Minibinder variants against an anti-sigma factor antagonist

The binder covered a mostly helical surface of an anti-sigma factor antagonist from the bacterial candidate phyla. This surface combined leucine, valine and methionine side chains with polar and charged ones, and extended onto nearby loops and strands. Every structure and binding effect described here came from a prediction model, so each is a plausible estimate and none was measured.

Target sequence: MELQTVQTRGVTVVVLTGDLDLSAAEHIKHGLTGLILADCIEKGHSKVVVDLGAVPFIDSSGLAVLVAAMKQARATGGDLRLCALQDEVWSVLEMTGLTNHIVVHGDRQEALSSWE

Starting binder, 90 residues: SNDANLPAGVLSTKELDKNEGTIFKFALLFLPLRRANRDLKEYKKSKDKELRKELKKKMKEGVEVVKDGVKGFPKIHKPYKKLKKKVEAQ

Structure prediction before any mutation:
């Protein structure tokens, strides 16, 4: 599991690669927590897009990481939004009802434009 | 609140806090069931004797681990019963 970041148009884009499961959960949680805190200190808020285009699988540990990070970003006055979900990962969020709480876009450009 | 800038139709963080326990209880049941269904499909298409043995074990374990919890979730209780019958027929 890899985490890469790009800063663009006032948004932190986090690109995840690999399975978002129990083995990755702590590493990704620490990465997201640190980025959101740094954004809050530097910018006064944290606007995050997590690109899941290279994430073929998510389990409950991975869902918990995304929910916790989203709550943290919203607490700063920003948000954490998702994009580029593969069908299997989308189905998990839809069936669990998380699509009612987490903003999901089809691709990175749509997600970035959502704050304009 | 911090939810003021959310798109239309997105539920608040307060609603998420209220529902989070149920959401994750459902995920802990739904995900093993989906894996067991996938294992059954792979089992039916595989000719590898050792892989079939492993898949059969895994799909039975997935059905067993969720059996008591699915009663509380109608959306997965009926699919669970159908999958259980298919798995037991193997």
């Amino acid at each position: 599991m890899e985490l890469q970041t790009v800063q663009t148009r006032g948004v932190t884009v986090v690109v995840l690669t690999g399975d978002l499961d129990l083995s990755a959960a702590e590493h990704i949680k620490h990465g997201l927590t640190g980025l959101i805190l740094a954004d809050c200190i530097e910018k006064g808020h944290s606007k995050v897009v997590v690109d899941l285009g290279a994430v073929p699988f998510i389990d409950s540990s991975g869902l918990a990481v995304l929910v916790a990070a989203m709550k943290q970003a919203r607490a700063t006055g920003g948000d954490l939004r998702l994009c580029a979900l593969q069908d299997e990962v989308w189905s998990v969020l839809e069936m669990t009802g998380l699509t009612n709480h987490i903003v999901v876009h089809g691709d990175r450009q749509e997600a970035l434009s959502s704050w304009e | 609140s911090n939810d003021a800038n959310l798109p239309a139709g997105v539920l608040s963080t307060k609603e998420l806090d209220k529902n989070e326990g149920t959401i994750f209880k459902f995920a802990l049941l739904f995900l093993p069931l989906r894996r067991a269904n996938r294992d059954l499909k792979e089992y039916k298409k595989s000719k590898d004797k050792e892989l079939r043995k492993e898949l059969k074990k895994k799909m039975k374990e997935g059905v067993e681990v969720v059996k008591d919890g699915v009663k509380g979730f109608p959306k997965i209780h009926k699919p669970y019963k159908k999958l259980k019958k298919k798995v037991e027929a193997q």

The starting binder met the target through its N-terminal loop and first helix. Each trial made one edit to the best design so far, called the baseline, and was compared with it.

Trial 1, F24R, was disfavored by the calculation. Phe24, in the binder's first helix, had rested against target Leu63, Ala64 and Val67, whereas the arginine variant could not be placed reliably. A charged group was probably a poor match for this nonpolar patch.

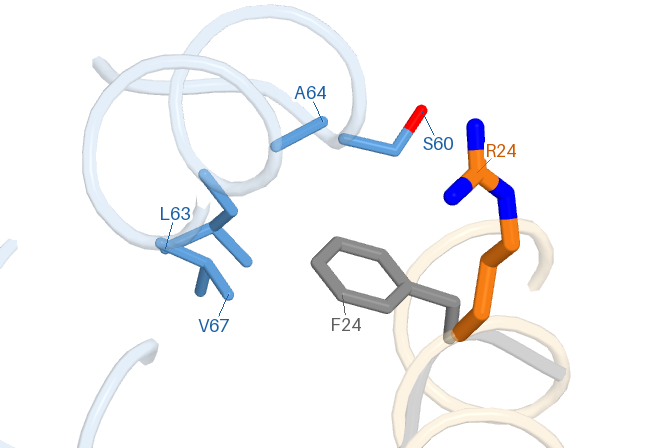
F24R near target Ser60, Leu63, Ala64 and Val67, with the old side chain gray, the new one orange and target residues blue. Dashes in these pictures mark polar contacts in a single prediction; only those that persist from model to model count as bonds in the text.

Trial 2, R34N, left predicted binding about the same. Arg34, farther along the binder's first helix, had formed a salt bridge with target Glu88 and hydrogen bonds to its backbone and to target Ser91. Asparagine still hydrogen-bonded to Glu88, and binder Lys75 gained a bond to the backbone of target Met95, perhaps offsetting the losses. The edit was not kept.

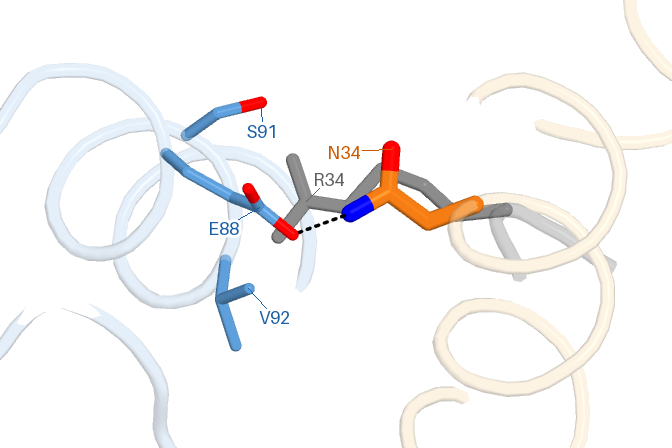
R34N beside target Glu88, Ser91 and Val92.

In trial 3, R34Y, predicted binding was weaker. Tyrosine lay against target Met95 but made none of arginine's polar contacts. Binder Arg35 picked up a salt bridge to target Glu88, while binder Ile23 and Leu31 lost some packing, suggesting that the ring was accommodated at a cost elsewhere.

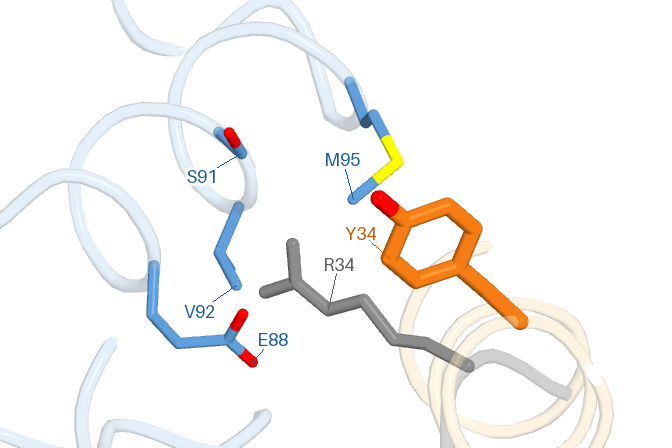
R34Y with target Glu88, Ser91, Val92 and Met95.

Trial 4, L31D, was computed to be favorable. Leu31, in the binder's first helix, had contacted target Asp59, Ser60 and Val92. Aspartate hydrogen-bonded to both the side chain and backbone of Ser60, which apparently outweighed the nearby negative charge of Asp59. Binder Arg34 also gained contacts with target Phe57 and the Ile58 backbone, although binder Arg38 lost its salt bridge to target Glu88. L31D entered the baseline.

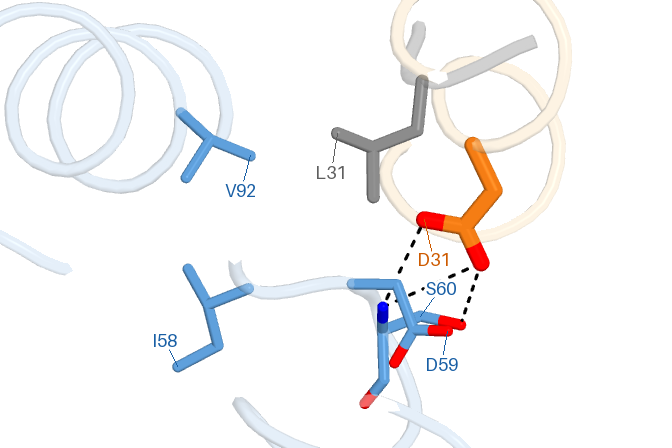
L31D among target Ile58, Asp59, Ser60 and Val92.

Trial 5, E20N, was strongly disfavored by the calculation. Glu20 of the binder's first helix had formed a salt bridge with target Lys71, while the shorter, neutral asparagine only grazed target Val67. Loss of the charge pair was the likely cause.

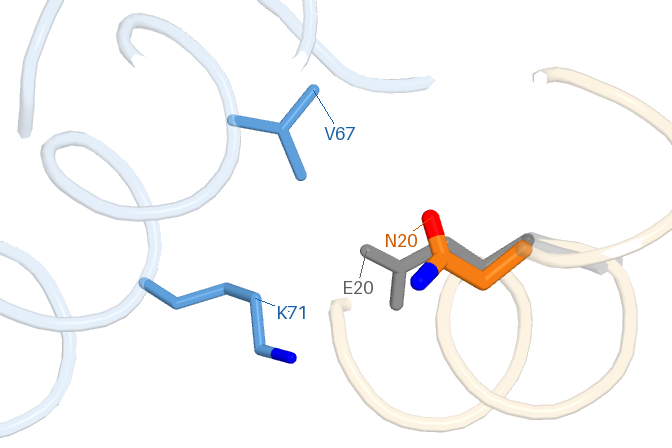
E20N near target Val67 and Lys71.

With R34K in trial 6, predicted binding was weaker. Lysine preserved the charge and the packing against target Phe57 and Val92, but lacked arginine's hydrogen bonds to the backbones of target Ile58 and Glu88. Binder Asn37 gained a bond to Glu88. Hydrogen bonding at position 34 seemed to matter more than positive charge.

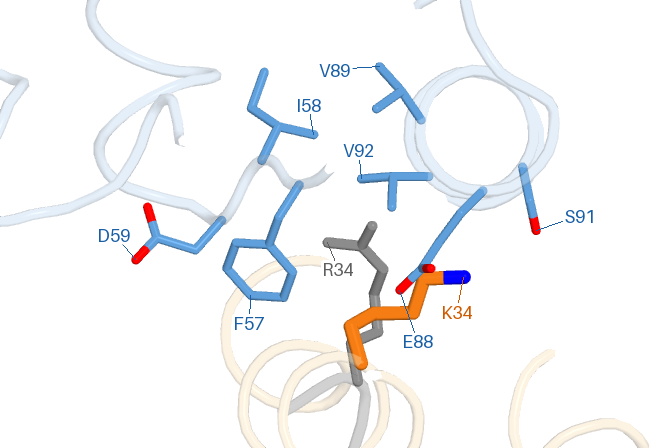
R34K with surrounding target residues, including Phe57, Ile58, Glu88 and Val92.

Trial 7, L16Q, was computed to be highly unfavorable. Leu16, early in the binder's first helix, had sat against target Lys71 and His101, and the variant had no dependable binding position. A polar amide was probably a poor substitute for leucine against the lysine's carbon chain and the histidine ring.

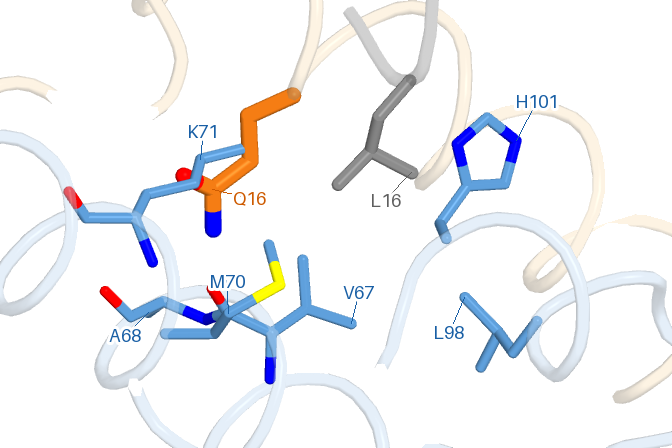
L16Q laid onto the baseline's pose, near target Val67, Met70, Lys71 and His101.

Predicted binding was much weaker with A27S in trial 8. Both side chains touched target Ser60 from the binder's first helix, but binder Lys75 lost its contacts with target Met95. The added hydroxyl may have been hard to fit or bury, though the local contacts did not explain so large an effect.

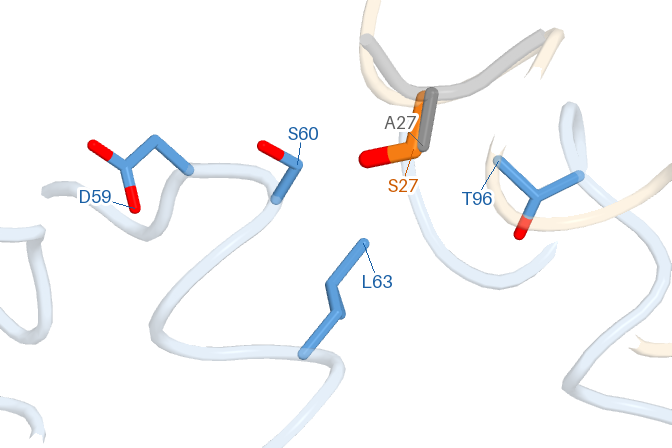
A27S beside target Asp59, Ser60, Leu63 and Thr96.

The calculation disfavored S1W in trial 9. The binder's N-terminal serine had only brushed target Arg74 and Ala75, whereas tryptophan lay across target Ala75, Thr76 and Gly77. Binder Lys86 also gained a salt bridge to target Glu88. These gains may have been outweighed as binder Asp31 lost packing with target Asp59 and binder Lys75 lost contact with target Met95.

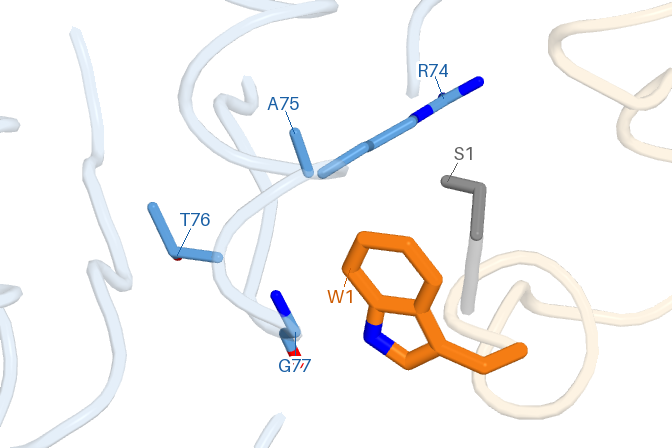
S1W with target Arg74, Ala75, Thr76 and Gly77.

Trial 10, E15G, made predicted binding far weaker. Binder Glu15 had made only marginal contact with target His101, yet the variant could not be positioned with confidence. Direct contacts did not account for this. Glycine's flexibility may have destabilized the beginning of the first helix.

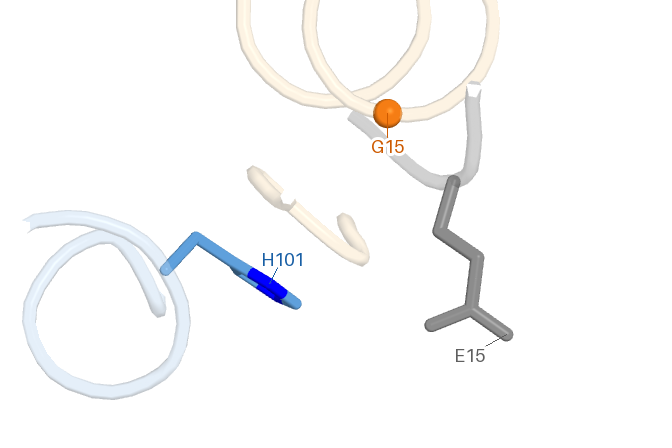
E15G near target His101.

Trial 11, E20D, was computed to be unfavorable. Aspartate retained the salt bridge to target Lys71, and binder Arg34 gained one to target Glu88, so no lost contact explained the result. The penalty was smaller than with asparagine, suggesting that the charge helped and that glutamate's extra length gave better geometry.

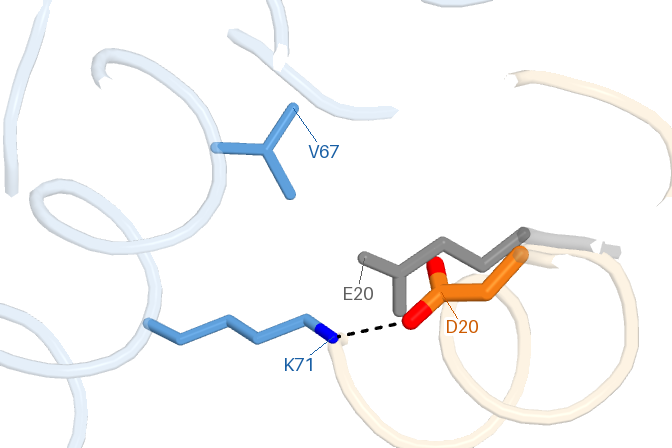
E20D beside target Val67 and Lys71.

In trial 12, the calculation strongly disfavored L16T. Where leucine had nestled against target Lys71 and His101, threonine gave no trustworthy model of the complex. Threonine is shorter and less suited to helices, but the similar result with glutamine pointed to a need for nonpolar bulk.

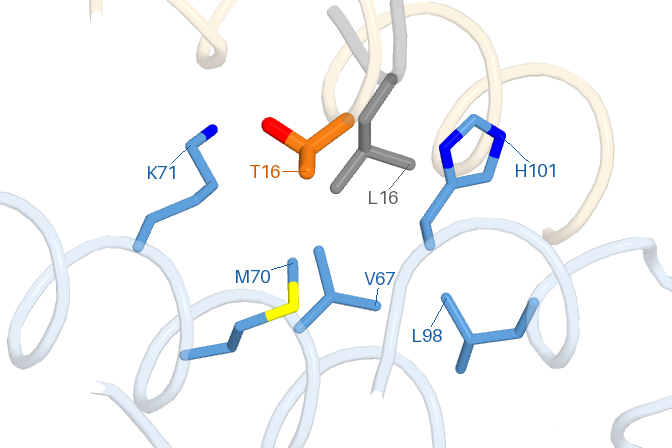
L16T laid onto the baseline's pose, near target Val67, Met70, Lys71, Leu98 and His101.

With P79F in trial 13, predicted binding was stronger. Neither residue, in the binder's third helix, made a persistent target contact, and binder Lys75 lost its hydrogen bond to the backbone of target Met95. The contacts therefore did not explain the gain. Replacing proline may have steadied the helix or improved the binder's own packing. P79F joined L31D in the baseline.

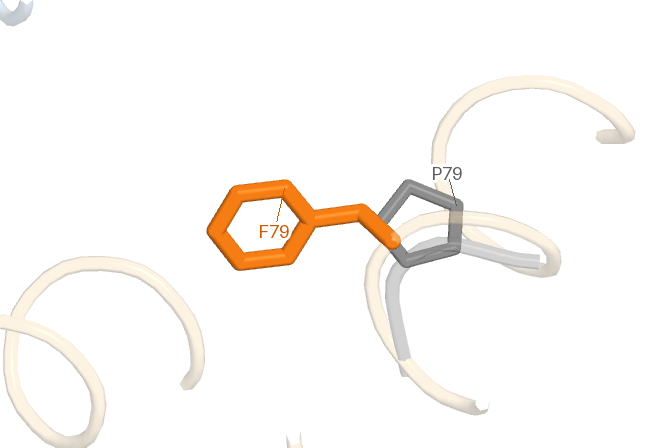
P79F, with no target residue close enough to be drawn.

Trial 14, R34N, was favored by the calculation. Asparagine kept arginine's contact with target Phe57 and its hydrogen bond to the backbone of target Ile58, but no longer reached target Val92. The close approach of binder Asp31 to the like charge of target Asp59 also disappeared, which may have helped. The same edit had been neutral in trial 2, so its value appeared to depend on L31D, P79F or both. It was carried forward.

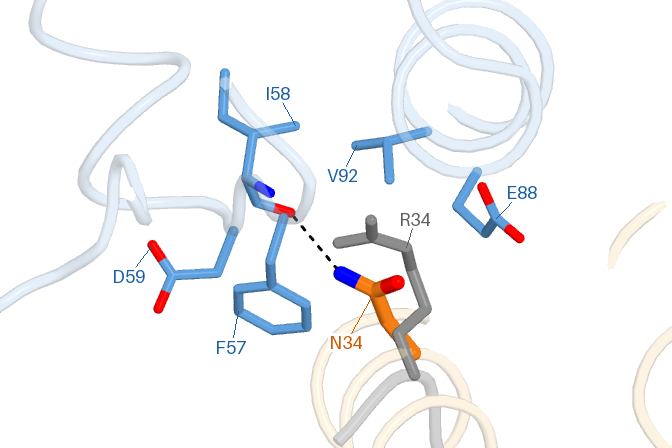
R34N among target Phe57, Ile58, Diagram residues Asp59, Glu88 and Val92.

Trial 15, N5L, was computed to be about neutral and was not kept. Both residues hydrogen-bonded to target Arg81 through the backbone of the binder's N-terminal loop, an interaction that presumably depended little on the side chain.

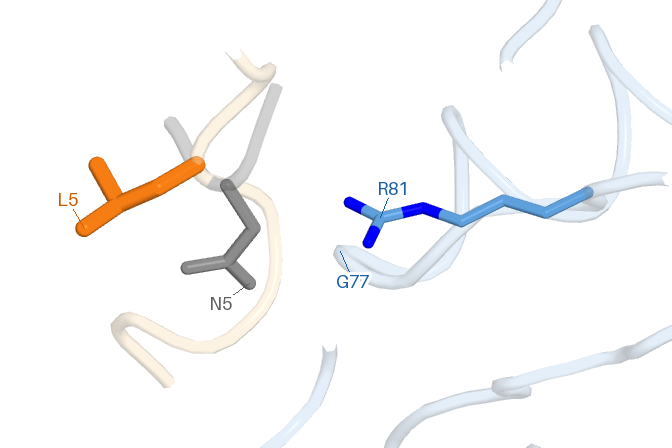
N5L near target Gly77 and Arg81.

After N2S in trial 16, predicted binding was essentially unchanged. Asn2, in the same binder loop, had skimmed target Arg74 and Gly77. Serine settled against both and hydrogen-bonded to the Arg74 backbone, but contacts this near a chain end may have been worth little. The baseline stayed as it was.

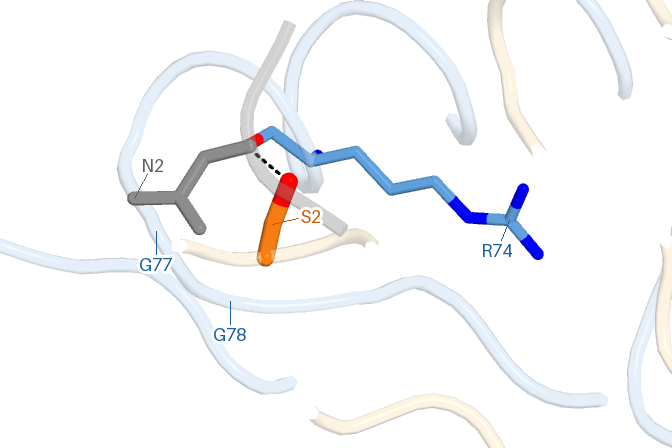
N2S with target Arg74, Gly77 and Gly78.

Trial 17, L6M, was neither favored nor disfavored by the calculation. Leu6 of the binder's loop had leaned on target Arg74, while methionine found no lasting partner, suggesting that this contact was dispensable. The edit was not kept.

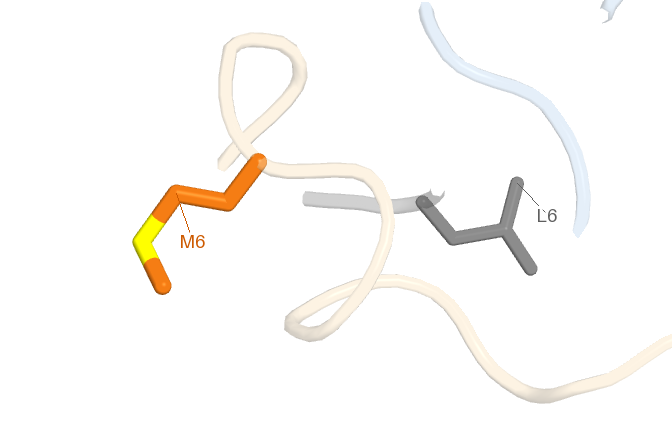
L6M, with the old binder laid onto the new pose and no target residue close enough to be drawn.

The best design overall carried L31D, R34N and P79F. Its predicted binding was far stronger than that of the start, and its interface was modelled with confidence.

Final sequence: SNDANLPAGVLSTKELDKNEGTIFKFALLFDPLNRANRDLKEYKKSKDKELRKELKKKMKEGVEVVKDGVKGFPKIHKFYKKLKKKVEAQ

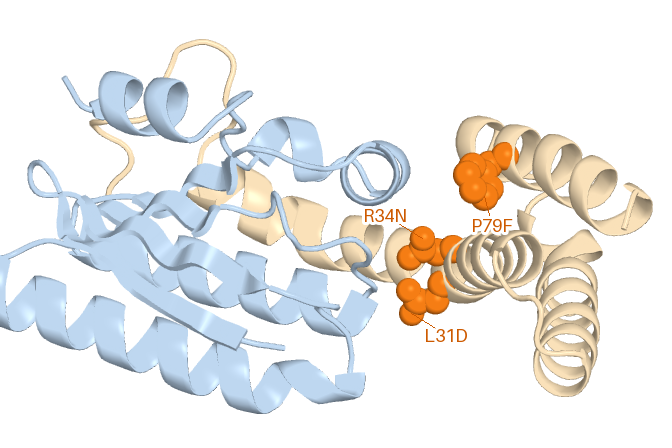
The whole final complex, with the target pale blue, the binder pale orange and side chains that differ from the start as orange spheres.

Against this target, the predictions favored an interface carried largely by the binder's first helix. They preferred leucine at binder position 16 against target Lys71 and His101, glutamate at 20 paired with Lys71, and phenylalanine at 24 over target Leu63, Ala64 and Val67. Near target Ser60, they favored a small alanine at binder position 27 and a hydrogen-bonding aspartate at 31. With binder Asp31 and Phe79 present, position 34 did best as an asparagine bonded to the backbone of target Ile58. In the binder's third helix, phenylalanine was preferred to proline at 79, and it touched target Met95 in the final model.

The predictions argued against polar or charged replacements for binder Leu16, Phe24 and Ala27, shortening or neutralizing Glu20, glycine at 15, and tyrosine or lysine at 34. Edits near the binder's N-terminus brought no computed benefit even when they added contacts, and tryptophan at the first position was disfavored.